A nanobody against a Methanolobus winged helix-turn-helix protein

The nanobody covers a mostly helical surface of its target, a winged helix-turn-helix domain-containing protein from Methanolobus. Greasy and aromatic side chains lie there among lysines and acidic residues. None of these binders has been made or tested; all structures and binding effects are predictions.

The target sequence is: MDISIAILKIAMHGAKKTHIVYKANLNSTIADKYISTLEDKKLIERKENIFMTTDKGRMYEETASELMAH

The starting nanobody is: QVQLQESGGGLVAAGGSLRLSCAASGNNPPIADMGWYRQAPGKERELVASILNRGFTEYADSVKGRFTISRDNAKNTVYLAMASLKPEDTAVYYCAALTLENLLRLLRSNEDYYYWGQGTQVTVSS

The two are predicted to dock like this:
């Protein structure tokens, strides 16, 4: 599974960084890199210690998941 | 390979309206995102509006309420209705398209995976 898509799924209803690291089977440094790229594209947002997939992020995840289902 | 053809640019007085069109052609690949970007002299290219194939839209703050993006998925064509035009809207407007395959690449990188049209000039006189 694509790591970026996995992170968007994990953070759909909010997740701490430690939860993302654990659920996506990453290390902290790799997670930071992916989260930073997703934040730059406004697909995930940060409020205090919680990352939340944005409406744009959800739409991108849904589009990608539908393509990958085949 | 996606080829994009813009039309509808031109010279218009301030307060006027224009409608841009962009048709995508090629091997009819699935196109996830279509949109319009603009570049004024001496400035970097900026997003004006985009629309996903599922209808989710995004607008630059500077055009909200004045511009409307729409899309005909059957024709792979995107439209930009521009109203209440201002001199600061003067720019070359580029059509852009992101295929479903390139959407995944975009999620992992800051590289440009969009296909770009040649651009159409919009000039708004005061």
């Amino acid at each position: 599974m694509d790591i970026s898509i996995a992170i968007l799924k994990i953070a759909m209803h909010g997740a701490k960084k430690t939860h993302i690291v654990y659920k996506a089977n990453l290390n902290s440094t790799i997670a930071d890199k992916y989260i930073s790229t997703l934040e730059d594209k406004k697909l995930i947002e940060r409020k205090e210690n919680i990352f939340m997939t944005t409406d744009k992020g959800r739409m991108y995840e849904e589009t990608a998941s539908e393509l990958m289902a085949h | 390979q996606v080829q994009l053809q813009e039309s509808g640019g031109g010279l218009v007085a301030a307060g006027g309206s224009l409608r841009l069109s962009c048709a995508a052609s090629g091997n009819n690949p699935p196109i996830a995102d279509m949109g319009w970007y603009r570049q004024a002299p001496g400035k970097e290219r900026e997003l004006v509006a985009s629309i996903l194939n599922r209808g989710f839209t995004e607008y630059a703050d500077s055009v909200k309420g004045r511009f409307t993006i729409s899309r005909d998925n059957a024709k792979n064509t995107v439209y930009l209705a521009m109203a209440s035009l201002k001199p600061e809207d003067t720019a070359v407007y580029y059509c852009a398209a992101l295929t479903l395959e390139n959407l995944l690449r975009l999620l992992r990188s800051n590289e440009d995976y969009y296909y770009w049209g040649q651009g159409t000039q919009v000039t708004v006189s005061s």

Numbering runs sequentially along each chain, without an antibody scheme. Every mutation is in the binder, and each mutant is compared with the parent, the best design so far.

N53Y changes a CDR2 asparagine that only grazes target T63. Is the mutant predicted to bind less or more avidly than the parent? Far more avidly, and it becomes the parent. The tyrosine lies against target E66 and L67. Its ring probably covers the leucine and the glutamate's carbon stem, surface that the short asparagine leaves unused.

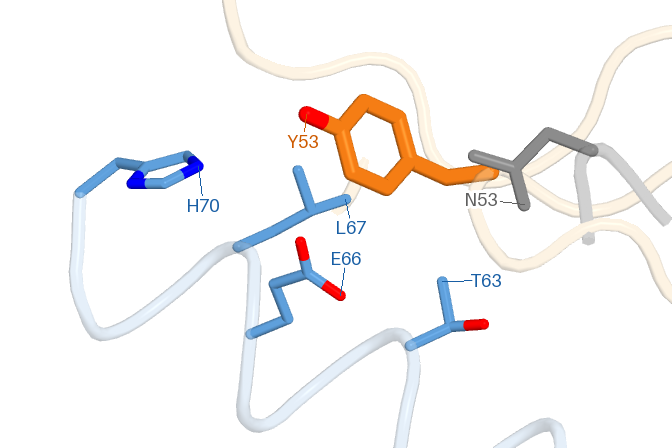
N53Y near target T63, E66, L67 and H70, with the old side chain gray, the new one orange and target residues blue. Only one of the repeated predictions is pictured each time, with dashes for its possible hydrogen bonds; only those that persist from model to model count as bonds in the text.

I31A/F56K/L107Y replaces a light touch on target L67, a ring against target K56 and M59, and a leucine against target S4 and L38, respectively. Would this be a stronger or a weaker candidate? Much weaker, it seems, and no reliable bound arrangement emerges. Putting a lysine beside target K56 could exchange packing for repulsion, but any of the three mutations may be responsible.

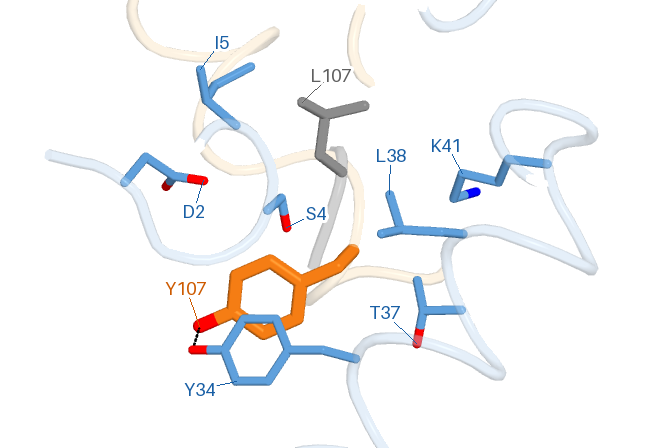
L107Y near target S4, I5, L38 and K41.

F56Y/L103F/S109T alters that same ring, a CDR3 leucine resting on target Y60, and a serine with a backbone hydrogen bond to target K41. Might this mutant be expected to bind more poorly? No; it should bind better, and all three mutations carry forward. Each new residue keeps its predecessor's partners, so the contacts do not explain the gain. Phenylalanine may fit the ring of target Y60 better than leucine does.

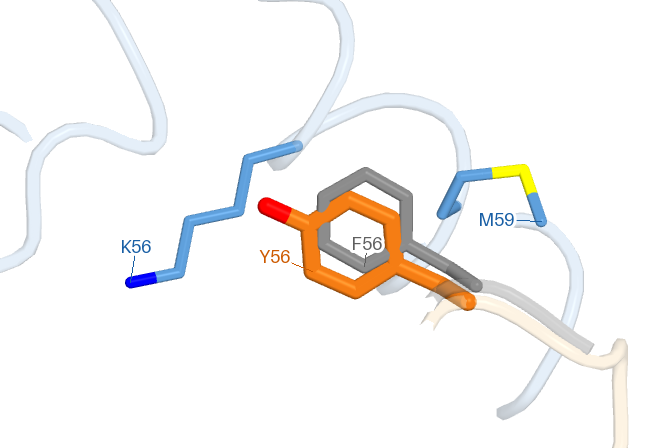
F56Y beside target K56 and M59.

In L52F/F103T/L106P, the outgoing L52 sits on target M59 and Y60, F103 also meets Y60, and L106 makes a backbone hydrogen bond to target K41. What is the impact on binding strength? It is predicted to fall sharply, with no dependable placement on the target. Phenylalanine could crowd position 52, threonine offers less packing surface, and proline constrains the backbone; their effects cannot be separated here.

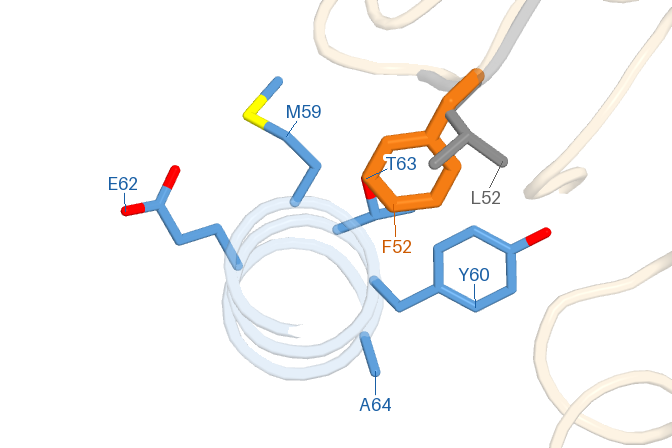
L52F, laid onto the parent's pose, near target M59, Y60 and T63.

E58R/R108A replaces two salt-bridging residues: E58 pairs with target K56, while R108 pairs with target D2 and leans on target Y34. True or false: the mutant is predicted to bind less well than the parent? False; it should bind better, and it becomes the parent. R58 just brushes target Y60, and A108 still meets Y34. Binder L52, R54 and Y56 gain packing on target T63, E66 and Y60, respectively, while CDR3 loses backbone hydrogen bonds to target K41 and a contact with target I5. Closer CDR2 packing may outweigh exposed salt bridges, which often contribute little in water.

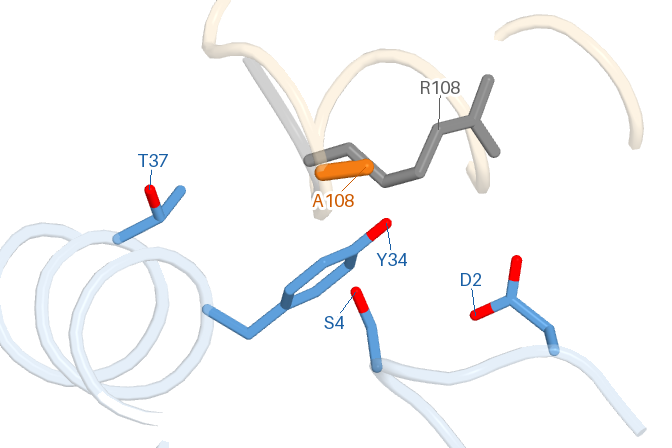
R108A near target D2, S4, Y34 and T37.

Y53W/R54L/R58P concerns CDR2 alone. Y53 covers target E66, L67 and H70; R54 lies along target T63 and forms salt bridges with E62 and E66; R58 skims target Y60. Would you expect the mutations to destabilise the complex? Yes, it is likely much less stable, and the model cannot place the binder with confidence. A larger ring, a greasy residue beside acids or a backbone-restricting proline could each contribute.

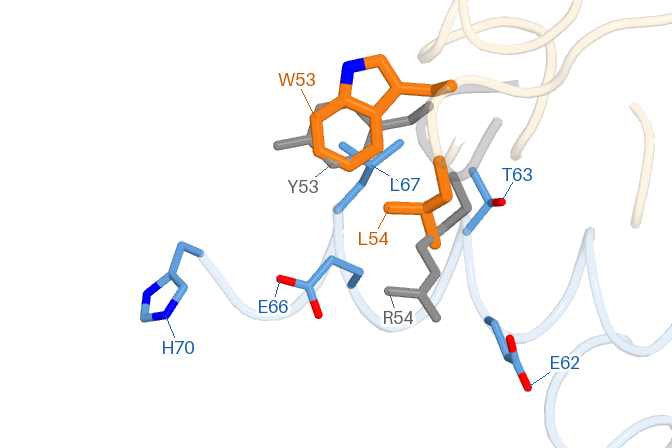
R54L and Y53W near target E62, T63, E66 and L67.

A32L enlarges a CDR1 alanine that only just reaches target T63 and L67. Is the modelled binding less or more avid? Far less avid. The leucine contacts target Y60, T63, A64 and L67, but the binder shifts. Binder D33 and Y56 gain hydrogen bonds, while Y56 loses its packing on target K56 and Y60, and binder L107 leaves target S4. The extra bulk seems to push the binder out of a better fit.

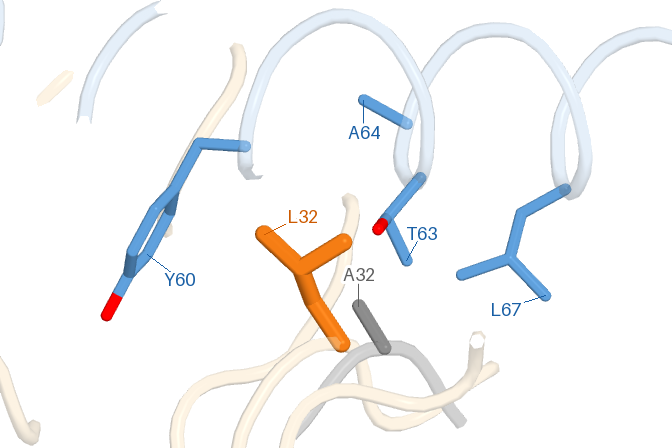
A32L among target Y60, T63, A64 and L67.

Y53K/R58K/L104R replaces the tyrosine over target E66, L67 and H70, the arginine skimming target Y60, and a leucine on target D2 and I5. Would this make a stronger or a weaker candidate? Far weaker, it seems, with no trustworthy bound model. Although target E66 and D2 are acidic, nearby positive charges probably cannot repay the lost hydrophobic packing on L67 and I5.

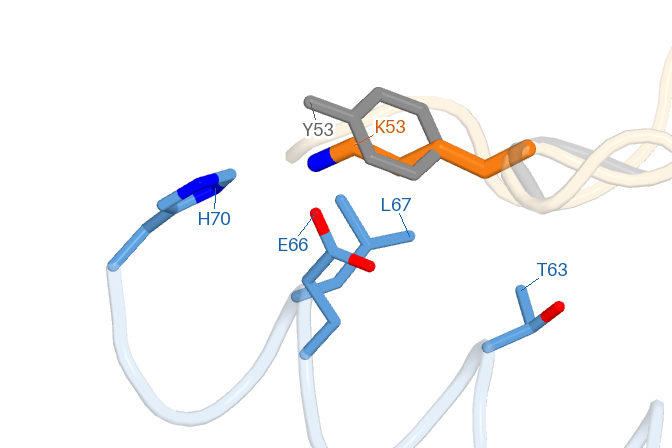
Y53K, laid onto the parent's pose, near target T63, E66, L67 and H70.

A32D puts an acid in place of the alanine that grazes target T63 and L67. Might poorer binding be expected? Yes, much poorer, and no convincing complex forms in the model. Burying a charge beside a leucine would be costly. Taken with A32L, this suggests a tight space suited to a small, uncharged side chain.

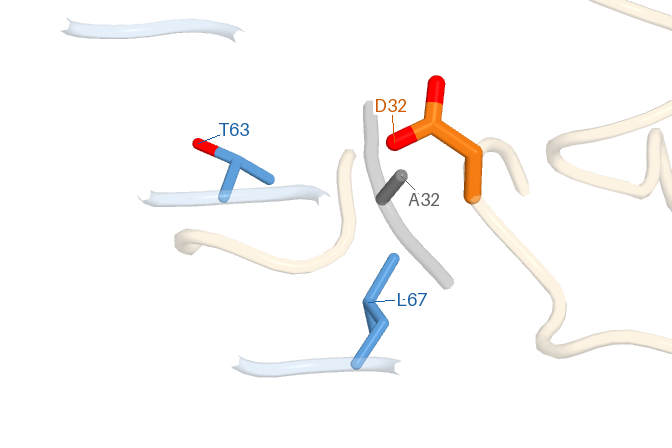
A32D beside target T63 and L67.

Y56F removes the hydroxyl from the ring lying on target K56, M59 and Y60. How does this affect binding strength? The predicted strength is about the same, so the parent keeps its tyrosine. Phenylalanine meets the same three residues, suggesting that the ring does the work. The earlier gain from F56Y/L103F/S109T may therefore owe more to its other mutations.

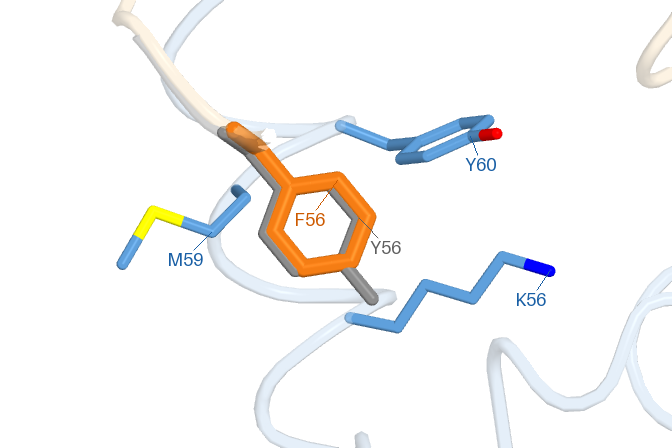
Y56F against target K56, M59 and Y60.

R58K/L104I/L107F makes conservative swaps where R58 brushes target Y60, L104 meets target D2 and I5, and L107 rests on target S4 and Y60. True or false: predicted binding falls below the parent's? True, and by a wide margin. I104 adds target M68 to its partners and binder F103 gains target T63, but K58 and F107 find no lasting contact. Binder L52 also loses target M59, Y60 and T63. Altered shapes in CDR3 may be unseating CDR2, though no mutation is isolated.

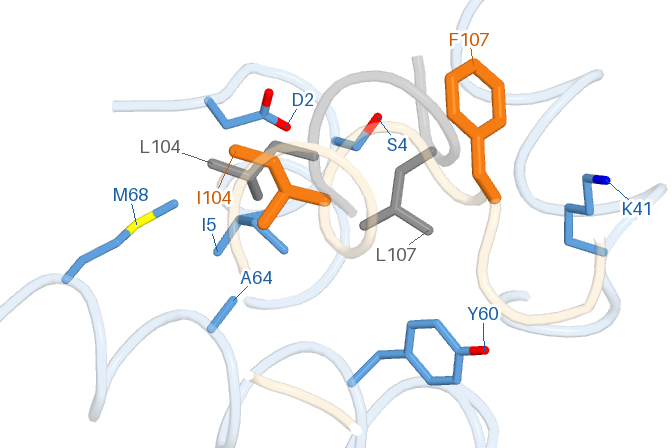
L104I and L107F near target D2, S4, I5, Y60 and M68.

P30S/L52R/L104T replaces three nonpolar residues: P30 on target L67, L52 on target M59, Y60 and T63, and L104 on target D2 and I5. Would you expect a destabilised complex? Yes, likely severely so, and the binder's position becomes uncertain. All three replacements are more polar, which probably suits these largely greasy contacts poorly.

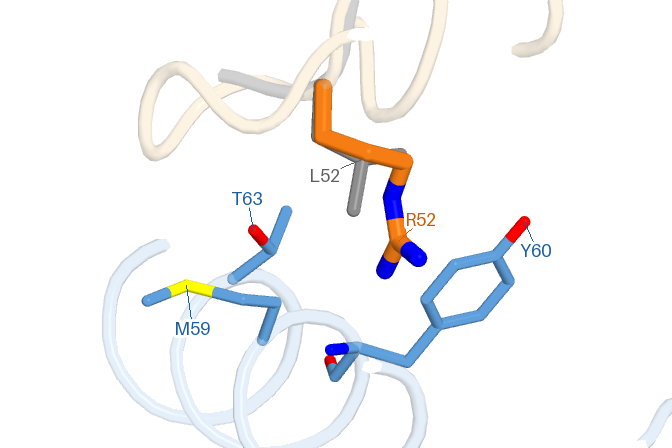
L52R, laid onto the parent's pose, near target M59, Y60 and T63.

R54G/Y56W/L107I alters the arginine that touches target T63 and pairs with E62 and E66, the ring on target K56, M59 and Y60, and the leucine on target S4 and Y60. Should the mutant bind less or more avidly? Much less avidly, by prediction. G54 hardly reaches target T63 and E66, W56 keeps the ring's partners, and I107 trades target S4 for L43. Binder L52 loses target T63, while L106 exchanges packing on target K41 for a backbone hydrogen bond. The gap left by glycine or the changed shape at 107 may be responsible.

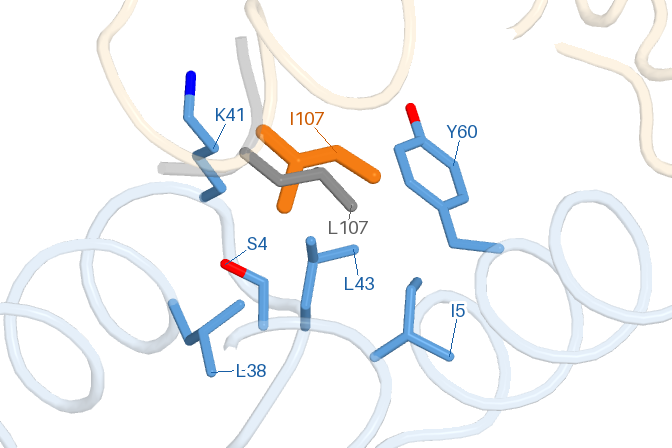
L107I near target S4, L43 and Y60.

R54T/L106F/E111G changes that same arginine on target E62, T63 and E66, a leucine against target K41, and a glutamate with no persistent target contact. Is this a stronger or a weaker candidate? Stronger, it seems, and it becomes the parent. T54 packs against target E62 and T63 and hydrogen-bonds to T63. F106 lies against target K41, and both F106 and T109 make backbone hydrogen bonds to it, while binder N110 loses its own bond there. G111 stays clear of the target. The arginine's salt bridges appear dispensable, though the credit cannot be divided among the mutations.

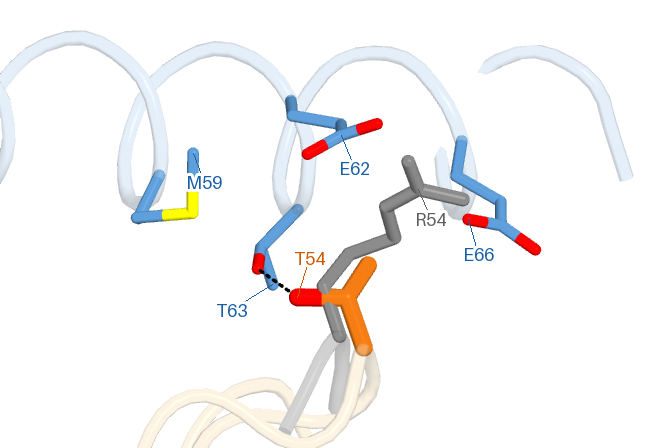
R54T near target M59, E62, T63 and E66.

L52I/F103K/F106S replaces the leucine on target M59, Y60 and T63 and the rings on target Y60 and K41. Might this mutant be expected to bind more poorly? Yes, far poorer binding is expected. The binder sits differently, with K103 on target T63 and neither I52 nor S106 holding a contact. Losing two rings while reshaping the leucine probably removes too much support.

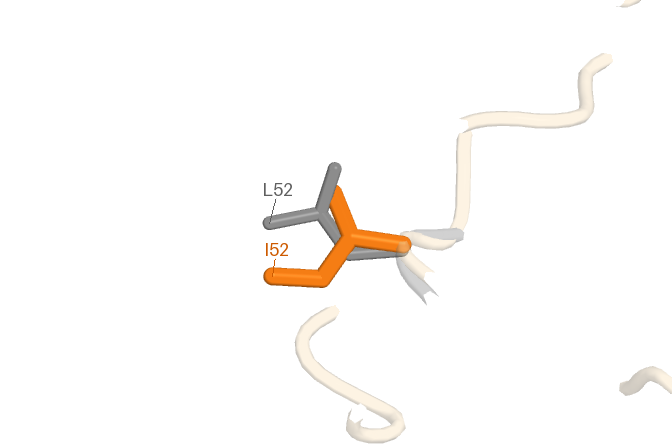
L52I, with the parent laid onto the mutant's pose.

L107Y, now on its own, replaces the leucine resting on target S4 and Y60. What is its impact on binding strength? A large decrease is predicted. The tyrosine reaches target L43, K56 and Y60, and binder F103 gains target T63, but binder L52 loses target M59, Y60 and T63. The same loss occurs in the mutant containing L107F, suggesting that a ring here levers CDR2 out of place.

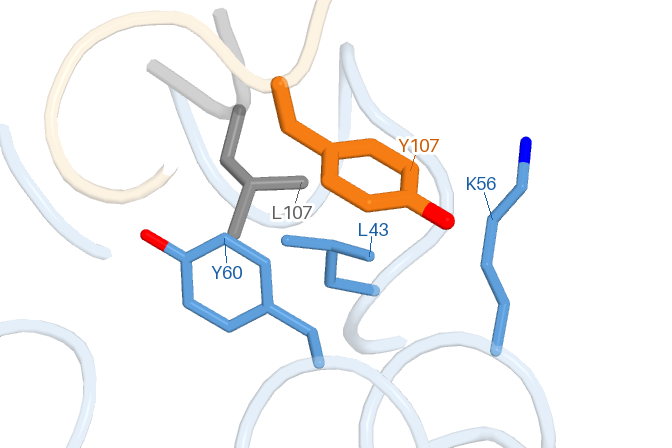
L107Y near target L43, K56 and Y60, with the parent laid onto the mutant's pose.

The best design overall carries N53Y/R54T/F56Y/E58R/L103F/L106F/R108A/S109T/E111G. It is predicted to bind far better than the starting nanobody, with a confidently modelled interface.

Its sequence is: QVQLQESGGGLVAAGGSLRLSCAASGNNPPIADMGWYRQAPGKERELVASILYTGYTRYADSVKGRFTISRDNAKNTVYLAMASLKPEDTAVYYCAALTLENFLRFLATNGDYYYWGQGTQVTVSS

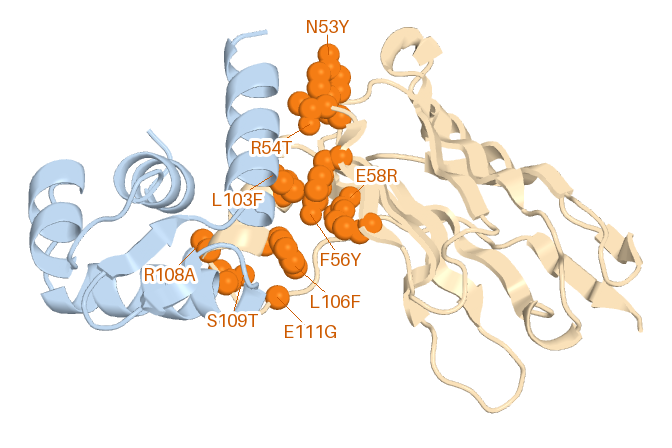
The final complex, with the target pale blue, the binder pale orange and side chains that differ from the start as orange spheres.

The predictions favor a binder that covers the target helix around M59, Y60, T63 and L67 with well-fitted hydrophobic side chains. In CDR2, that means leucine at 52, tyrosine at 53 (the clearest single gain), and tyrosine or phenylalanine at 56. Threonine at 54 and arginine at 58 supply hydrogen bonds to target T63 and Y60, while binder P30 and L100 help cover target L67. In CDR3, the favored design has phenylalanines at 103 and 106 against target Y60 and K41, leucines at 104 and 107 against target I5 and S4, and backbone hydrogen bonds to K41. Several of these choices are supported only in combination.

The predictions disfavor bulk or charge at binder position 32, a ring at 107 and, less conclusively, polar replacements for the hydrophobic contacts. The starting salt bridges seem expendable, and added contacts appear not to pay when they dislodge CDR2.